Side-chain swaps in a minibinder against the protease Prp

The target is the ribosomal processing cysteine protease Prp from Ligilactobacillus.

Target sequence: MIHAKFTKKGDLITAFEMYGHAGYADSGFDIVCAAVSVLAINTVNSLEQLVKIEPLVVEDPTEGGFLRLEVGTKDLDKPGVQILLAALELGISDLVKQAEYQKYISLD

Starting binder sequence: RRIYFFVAVYEDGKEPIVFEYDEDDRLVGLAELYPDGSILIFLFDEDGRVKSKYFLDNNKIYKLN

Structure prediction before any mutation:
Amino acid sequence: MIHAKFTKKGDLITAFEMYGHAGYADSGFDIVCAAVSVLAINTVNSLEQLVKIEPLVVEDPTEGGFLRLEVGTKDLDKPGVQILLAALELGISDLVKQAEYQKYISLD
Amino acid sequence: RRIYFFVAVYEDGKEPIVFEYDEDDRLVGLAELYPDGSILIFLFDEDGRVKSKYFLDNNKIYKLN
Repeated sequence: MIHAKFTKKGDLITAFEMYGHAGYADSGFDIVCAAVSVLAINTVNSLEQLVKIEPLVVEDPTEGGFLRLEVGTKDLDKPGVQILLAALELGISDLVKQAEYQKYISLD
Repeated sequence: RRIYFFVAVYEDGKEPIVFEYDEDDRLVGLAELYPDGSILIFLFDEDGRVKSKYFLDNNKIYKLN
């Protein structure tokens, strides 16, 4: 199962992290992992290229993979940051609602 | 136990590609972002052949083959 988590400070999204643990070979996990990874990486690209900030990105490919995206306090109120982070949360929420794939992803 | 790794690669331009590998460093998946915002997902069998394709559009996954 892939675990996705958003960290918030008040109403502001400050960070996103994902990690997954595949217990058994299952195409549904591979599909959802690929989808979430592209959504997350596209969000990093958008923050860098459209908003012109440098978010902190941490990747750890060991034990089910790990990705963390974090926006520093100085950048949280810049135009576009909250919309982009909310769009990522919406995209992941829509995946969780898709009945065929919801067992492979948890939005914590 | 199966462990997935992913590697994001930026081609010349701006569209990311994600590669997924198992614990034996075999390619098990690939996802490409297209300019219209859709995502094409390839899954590979143990011989490296395309096993199936999926399409993510408007945050919903569709099976293509």

Every verdict on binding comes from a computed assessment of a predicted structure, so neither structures nor outcomes are measured.

Trial 1 makes the swap E20A in the binder's second strand. The starting design, which is the current lead, has no reliable placement on the target, so none of its residues has known partners. The variant is predicted to bind more weakly and is just as hard to place. Trading a charged side chain for a methyl group brings no benefit here.

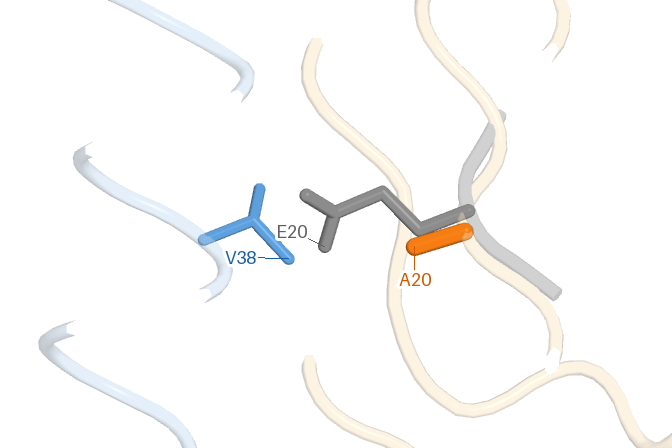
E20A near target V38, with the old binder laid onto the new pose, the old side chain gray, the new one orange and the target's residues blue. In every panel, a dashed line is a polar contact in that particular model; the description keeps to bonds found in a majority of the models.

Trial 2 combines I39F, L56E and I61K in the binder's fourth, fifth and sixth strands. Together they are predicted to be damaging. No dependable contacts emerge, but two hydrophobic side chains have become charged, and charges are costly to bury in a fold or an interface.

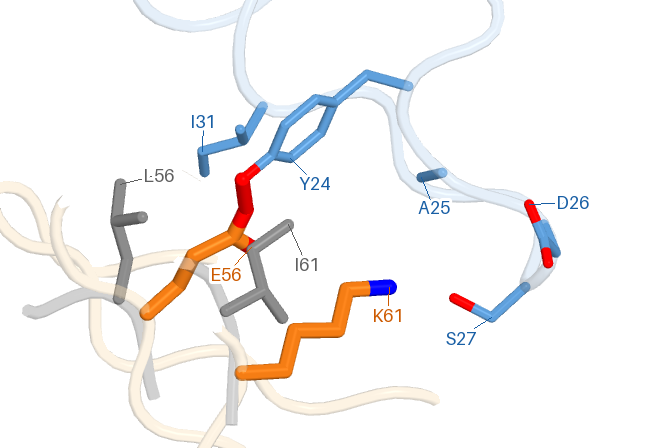
I61K and L56E with target Y24, A25, D26, S27 and I31, the old binder laid onto the new pose.

Trial 3 exchanges an aromatic ring in the binder's first strand for a flexible thioether, F6M. Predicted binding is weaker. The position remains hydrophobic, so shape or rigidity may matter, though the complex is too uncertain to tell.

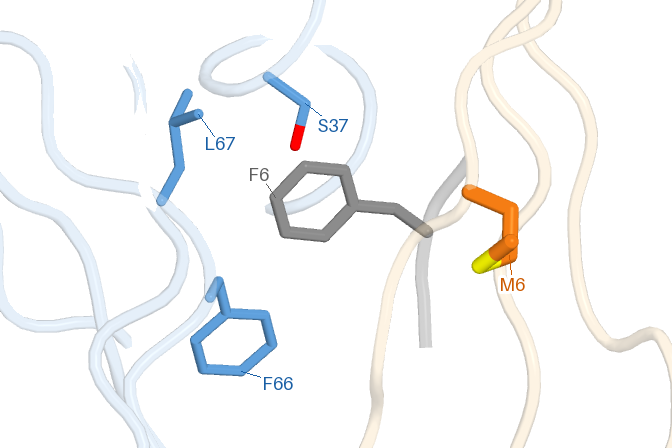
F6M beside target S37, F66 and L67.

Trial 4 places Y4R and F6V in the binder's first strand and P16D in its second. This variant is predicted to bind more weakly and finds no settled position. It loses two aromatic rings and a backbone-stiffening proline while gaining two charges, and any of these changes could be responsible.

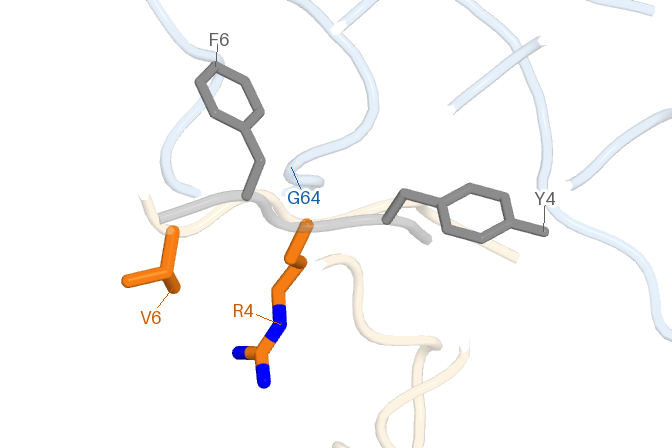
Y4R and F6V near target G64, the old binder laid onto the new pose.

Trial 5 adds a hydroxyl to a small side chain in the binder's third strand, A31S. The swap is predicted to be damaging. A hydroxyl without a hydrogen-bond partner can be a liability, but there are no trustworthy contacts against which to check that idea.

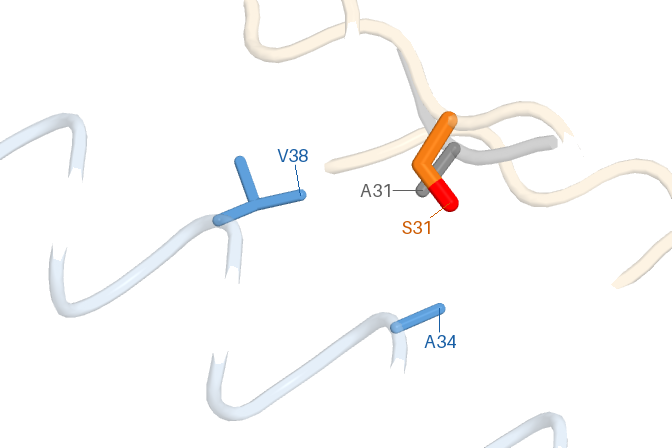
A31S beside target A34 and V38.

Trial 6 tries V18H in the binder's second strand, and the design is predicted to bind more weakly. Its placement remains unresolved. Valine's branched, nonpolar side chain generally suits a strand, and the more polar imidazole may suit this one less.

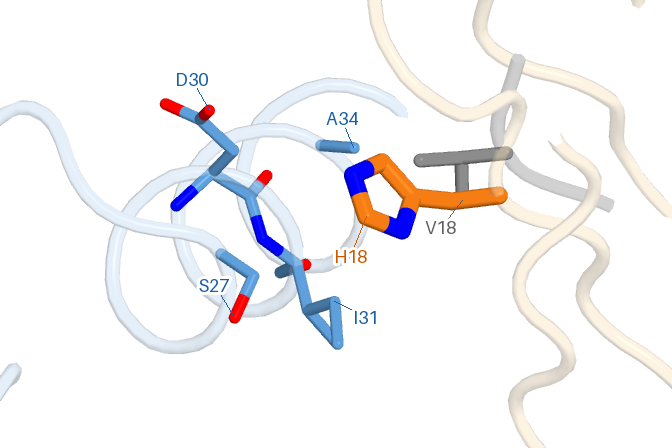
V18H with target S27, D30, I31 and A34, the old binder laid onto the new pose.

Trial 7 replaces three binder leucines through L33M, L43V and L56R, in the third, fourth and fifth strands. The set is predicted to be damaging, again without a clear binding mode. Both a negative and a positive charge at position 56 have now appeared in poorer designs, although neither was tested alone.

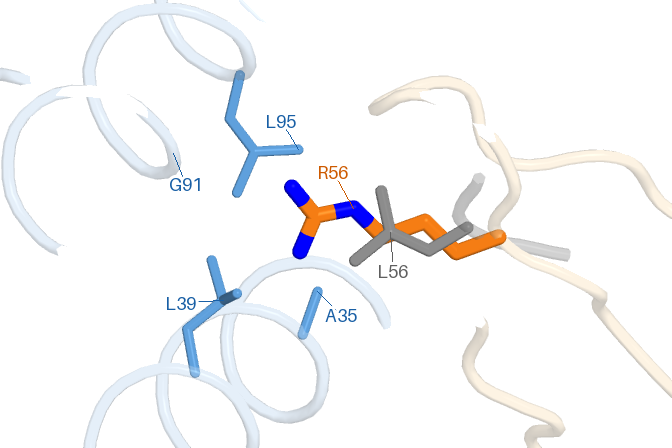
L56R among target A35, L39, G91 and L95.

Trial 8 makes R1K at the binder's amino terminus, I41Y and L43Y in its fourth strand, and K60I in its sixth. Weaker binding is predicted. Positions 41 and 43 should point from the same face of the strand, where two tyrosines might be crowded, but the modelled complex is too doubtful to confirm this.

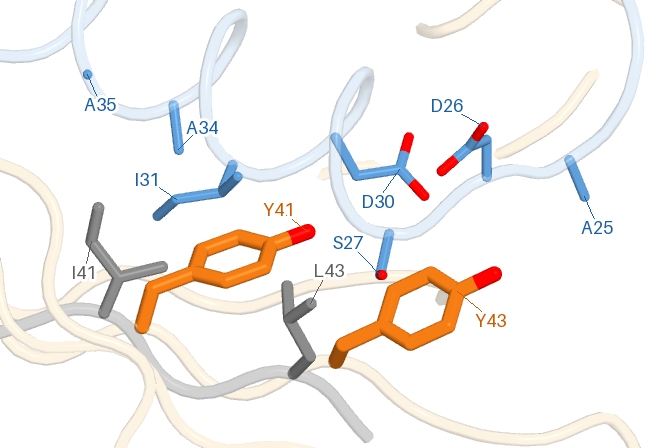
L43Y and I41Y with target A25, D26, S27, D30, I31, A34 and A35.

Trial 9 brings V18Y, V28M and I39K into the binder's second, third and fourth strands, with N59L in a loop. The combination is predicted to be damaging. It alters bulk, charge and polarity at once, and no credible interface is available to sort out their effects.

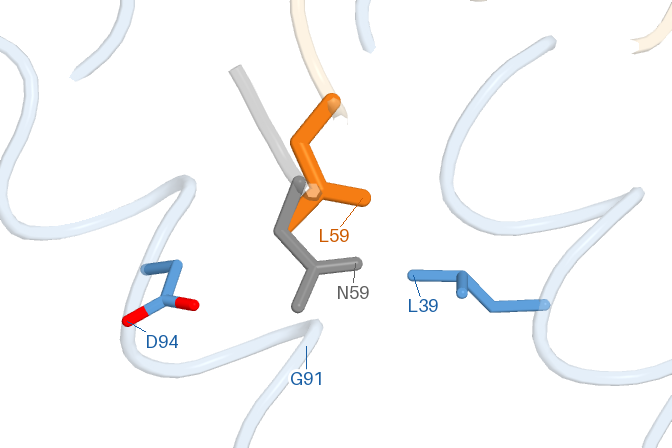
N59L near target L39, G91 and D94.

Trial 10 joins the binder strand swaps E20H and L43I to the loop swap N59V. The variant is predicted to bind more weakly, with no firm contacts to explain why. As in trial 9, a hydrocarbon replaces the hydrogen-bonding amide at position 59, among other changes. The starting design remains the current lead.

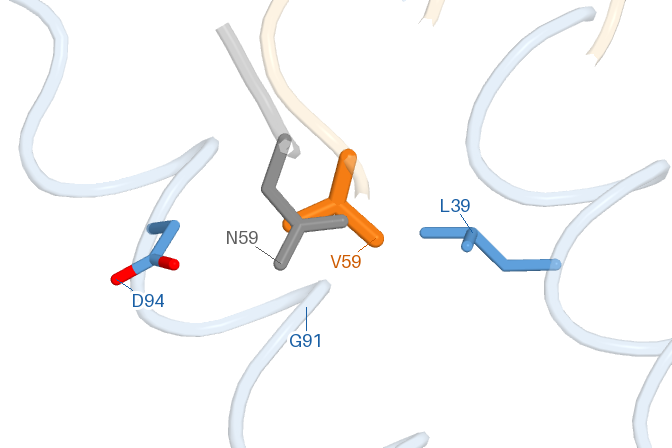
N59V near target L39, G91 and D94.

Trial 11 makes S38R in the binder's fourth strand, where the serine has no assignable partner. This design is predicted to bind more tightly and becomes the current lead. The binder can now be placed on the target, yet R38 makes no lasting contact with it. The benefit may be indirect, perhaps through the binder's own sheet or its overall charge.

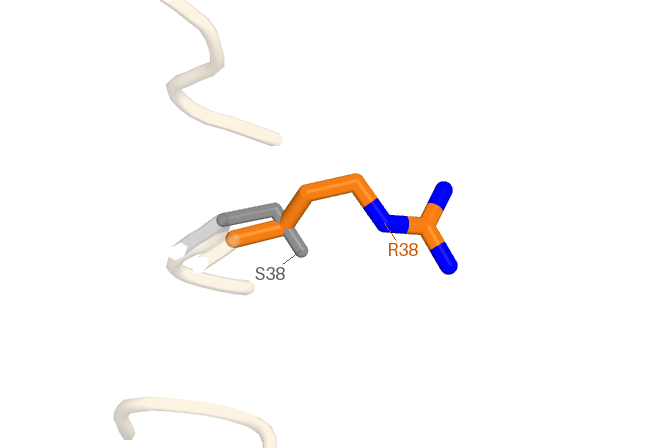
S38R, with no target residue close enough to be drawn.

Trial 12 tests E20F. In the current lead, the binder's glutamate lies against C33 and A34 on a target helix and hydrogen-bonds to the backbone of A34. The variant is predicted to bind much more tightly, and the swap is carried forward.

F20 rests on target A34, S37 and V38, and the binder shifts. Binder V18 moves from target S37 to I41, and binder I61 reaches target A35, while binder P16 and A31 leave target I41 and A34, respectively. The small side chains of A34 and S37 probably leave room for a broad ring to lie beside the nonpolar V38, on a patch that offers little to a carboxylate. Since alanine did not help in the starting design, the gain seems to need added hydrophobic surface as well as removal of the charge.

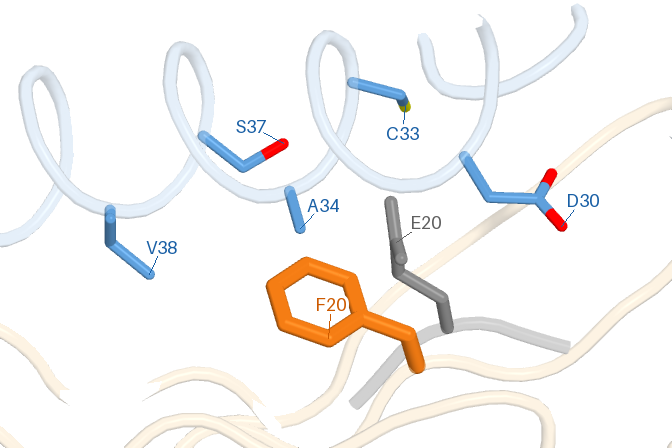
E20F with target D30, C33, A34, S37 and V38.

Trial 13 combines R1S, Y4S, L43Q and K60R. Beforehand, binder R1 leans on target A25 and binder L43 on target D30, while binder Y4 and K60 only graze target G65 and Q98, respectively. The set is predicted to be advantageous, and all four swaps enter the current lead.

R60 now sits firmly against Q98 in a target loop. The other new residues make only glancing contacts, S1 with target D30, S4 with target P61 and G65, and Q43 with target S27 and D30. Elsewhere, binder I3 trades target F29 for A34, and binder F5 and F6 gain target P61 and S37, respectively. Arginine's reach may help, as may a polar glutamine beside polar target residues, but no swap can be credited alone.

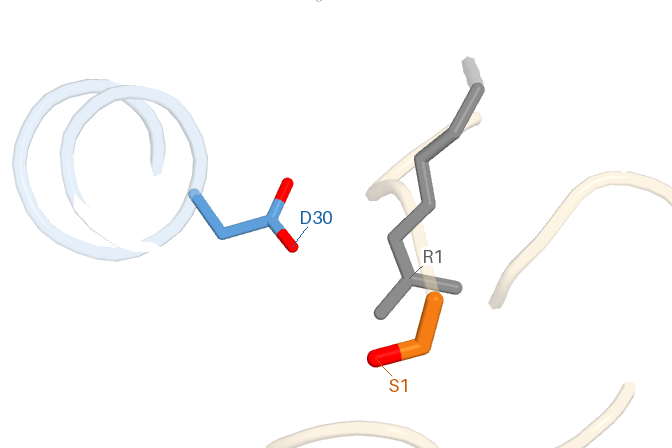
R1S near target D30, the old binder laid onto the new pose.

Trial 14 introduces P16V, L33R and L56Y. Binder P16 touches target I41 and N45, binder L33 touches target V38 and N42, and binder L56 covers target A35 and L39. The result is predicted to bind far more weakly and is set aside.

R33 keeps the leucine's partners and adds a hydrogen bond to target N42, but V16 retains only target I41, and Y56 only target L39. The binder moves, and its I3 loses target D30 and A34. A new hydrogen bond evidently does not guarantee a better design. Leucine may fit the nonpolar A35 and L39 patch better than tyrosine or the charged residues tried earlier, though each came with other swaps.

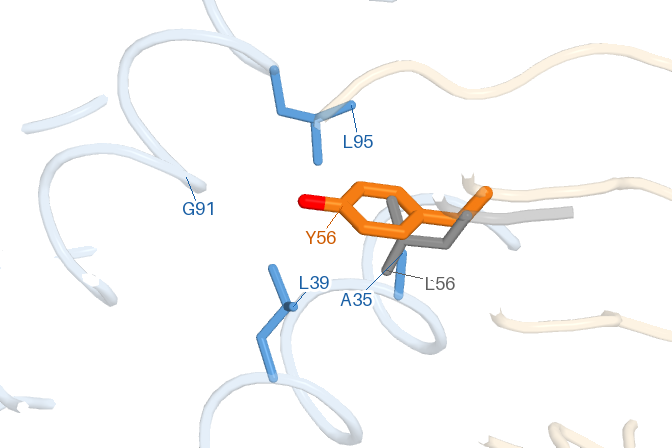
L56Y among target A35, L39, G91 and L95.

Trial 15 makes R2F, F6G, A31M and I41A. Binder F6 spans target S37, I41, E59 and L67, and the binder's own I41 sits on target I31, A34 and A35. Binder R2 merely brushes target G23 and D30, as binder A31 does target V38. These swaps are predicted to be severely damaging, and none is kept.

Neither F2 nor G6 holds a target contact, and A41 only skims target I31. M31 reaches target A34, but the binder is displaced and its I3 comes away from target D30, C33 and A34. Stripping out two large hydrophobic side chains probably leaves gaps, and glycine may also loosen the first strand, although the four effects cannot be separated.

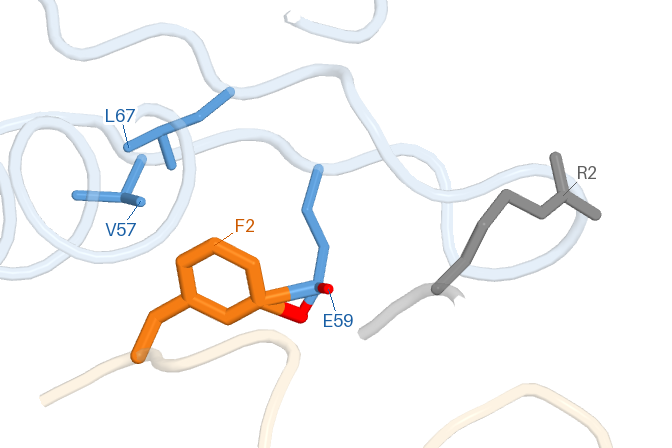
R2F with target V57, E59 and L67, the old binder laid onto the new pose.

Trial 16 repeats F6M, now with the binder's ring lying against target S37, I41, E59 and L67. The swap is predicted to be tolerated, with binding about unchanged, and the current lead keeps F6. Methionine holds target S37, I41 and L67 and exchanges E59 for F66, so a sizeable nonpolar side chain appears sufficient in this setting. The same swap was unfavorable in the starting design, a reminder that its effect depends on the rest of the binder.

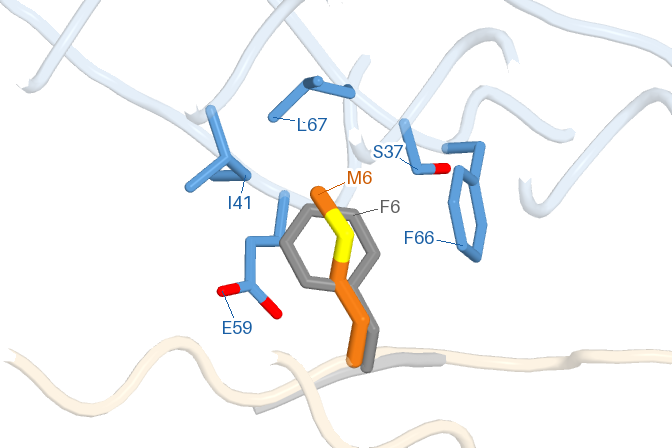
F6M with target S37, I41, E59, F66 and L67.

Trial 17 puts E15L and P16Q in the binder's second strand and Y62T in its sixth. Of the old residues, only P16 consistently touches the target, at I41 and N45. Tighter binding is predicted, and the variant becomes the current lead.

The contact passes to the neighboring position. Q16 has no stable partner, whereas L15 lies across target I41, N42 and N45 and makes a backbone hydrogen bond to N45. Binder G13 adds backbone hydrogen bonds to target N45 and Q49, and binder Q43 bonds to the backbone of target S27. T62 stays off the interface, and some packing is lost, including that of binder F6 on target S37. Plausibly, leucine supplies a nonpolar surface while removal of the proline lets the backbone approach the target's amides, but the swaps were not tested separately.

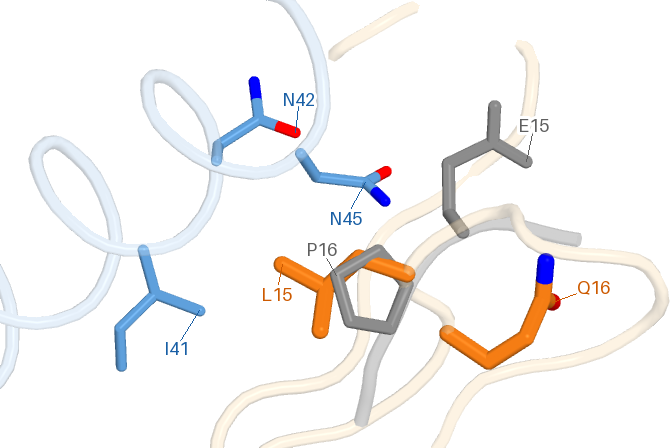
E15L and P16Q beside target I41, N42 and N45.

Trial 18 applies S1R, F20A, Q43L and R60K. In the current lead, S1 lightly touches target Y24 and D30, F20 covers target A34 and S37, Q43 bonds to the backbone of target S27, and R60 rests on target Q98. The variant is predicted to bind much more weakly and is dropped.

It can no longer be placed reliably, so no new contacts can be named. Three of the swaps restore residues that were compatible with a defined complex in trial 12. That makes loss of the F20 ring the likeliest cause, though the others may contribute.

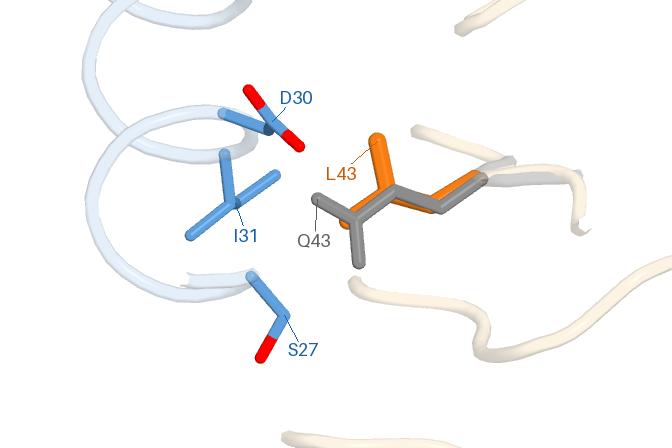
Q43L near target S27, D30 and I31, the variant laid onto the earlier design's pose.

Trial 19 combines the binder loop swaps I3H and D12L with the strand swaps Y10T and I39F. Binder I3 nestles against target C33, A34 and F66, Y10 meets target N45, D12 grazes target Q49, and I39 contacts target V38. The set is predicted to be highly damaging, and the current lead stands.

H3 only brushes target G20, H21 and G28, while T10 and L12 have no steady partners. F39 keeps target V38 and adds N42, but the binder shifts and its F6 loses target I41, E59 and L67. Histidine may be too polar for the site that isoleucine filled, and threonine too short to stand in for tyrosine, though neither is isolated here.

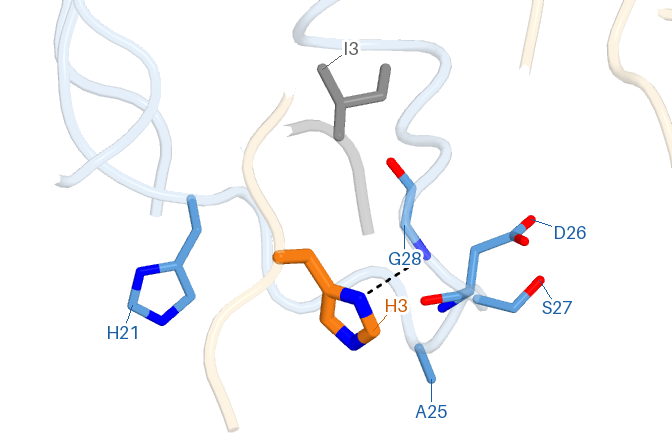
I3H with target H21, A25, D26, S27 and G28, the old binder laid onto the new pose.

The best design overall is the one from trial 17, carrying R1S, Y4S, E15L, P16Q, E20F, S38R, L43Q, K60R and Y62T. It is predicted to bind far more tightly than the starting design, and its interface is modelled with confidence.

Final binder sequence: SRISFFVAVYEDGKLQIVFFYDEDDRLVGLAELYPDGRILIFQFDEDGRVKSKYFLDNNRITKLN

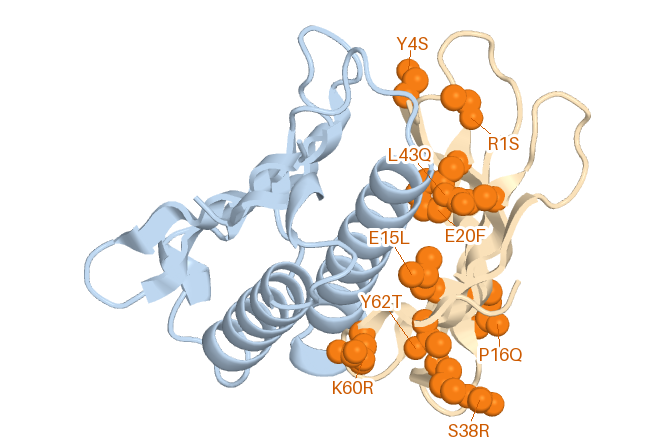
The whole final complex, with the target pale blue, the binder pale orange and the side chains that differ from the start as orange spheres.

Against this target, the predictions favor a hydrophobic sheet face laid along the helical stretch from target I31 to I41. The clearest preference is for phenylalanine at binder position 20, over target A34 and S37. Binder position 6 suits a large nonpolar side chain, phenylalanine or methionine, bridging target I41 and L67. Nonpolar binder residues fill out the face, with I3 on target C33, A34 and F66, L15 and V18 on target I41, and A31 and I39 on target V38. Binder I41, Y54, L56 and I61 between them cover target I31, V32, A35 and L39, and I61 also reaches target L95 and Y101.

Around this core, the favored design uses hydrogen bonds. These link the backbone of binder G13 to target N45 and Q49, the backbone of binder L15 to target N45, binder Q43 to the backbone of target S27, and binder N59 to target D94. Target Q98 meets both binder R60 and the backbone of binder I61. Arginine at binder position 38 is also favored, despite lacking a steady contact.

The predictions disfavor shrinking binder positions 6, 20 and 41 to very small residues, and putting polar or charged groups at positions 3, 18, 31, 56 and 61. Most of those warnings come from combined swaps or poorly defined complexes, so they are best read together, as a preference for a well-filled nonpolar core with polar groups kept at its edges.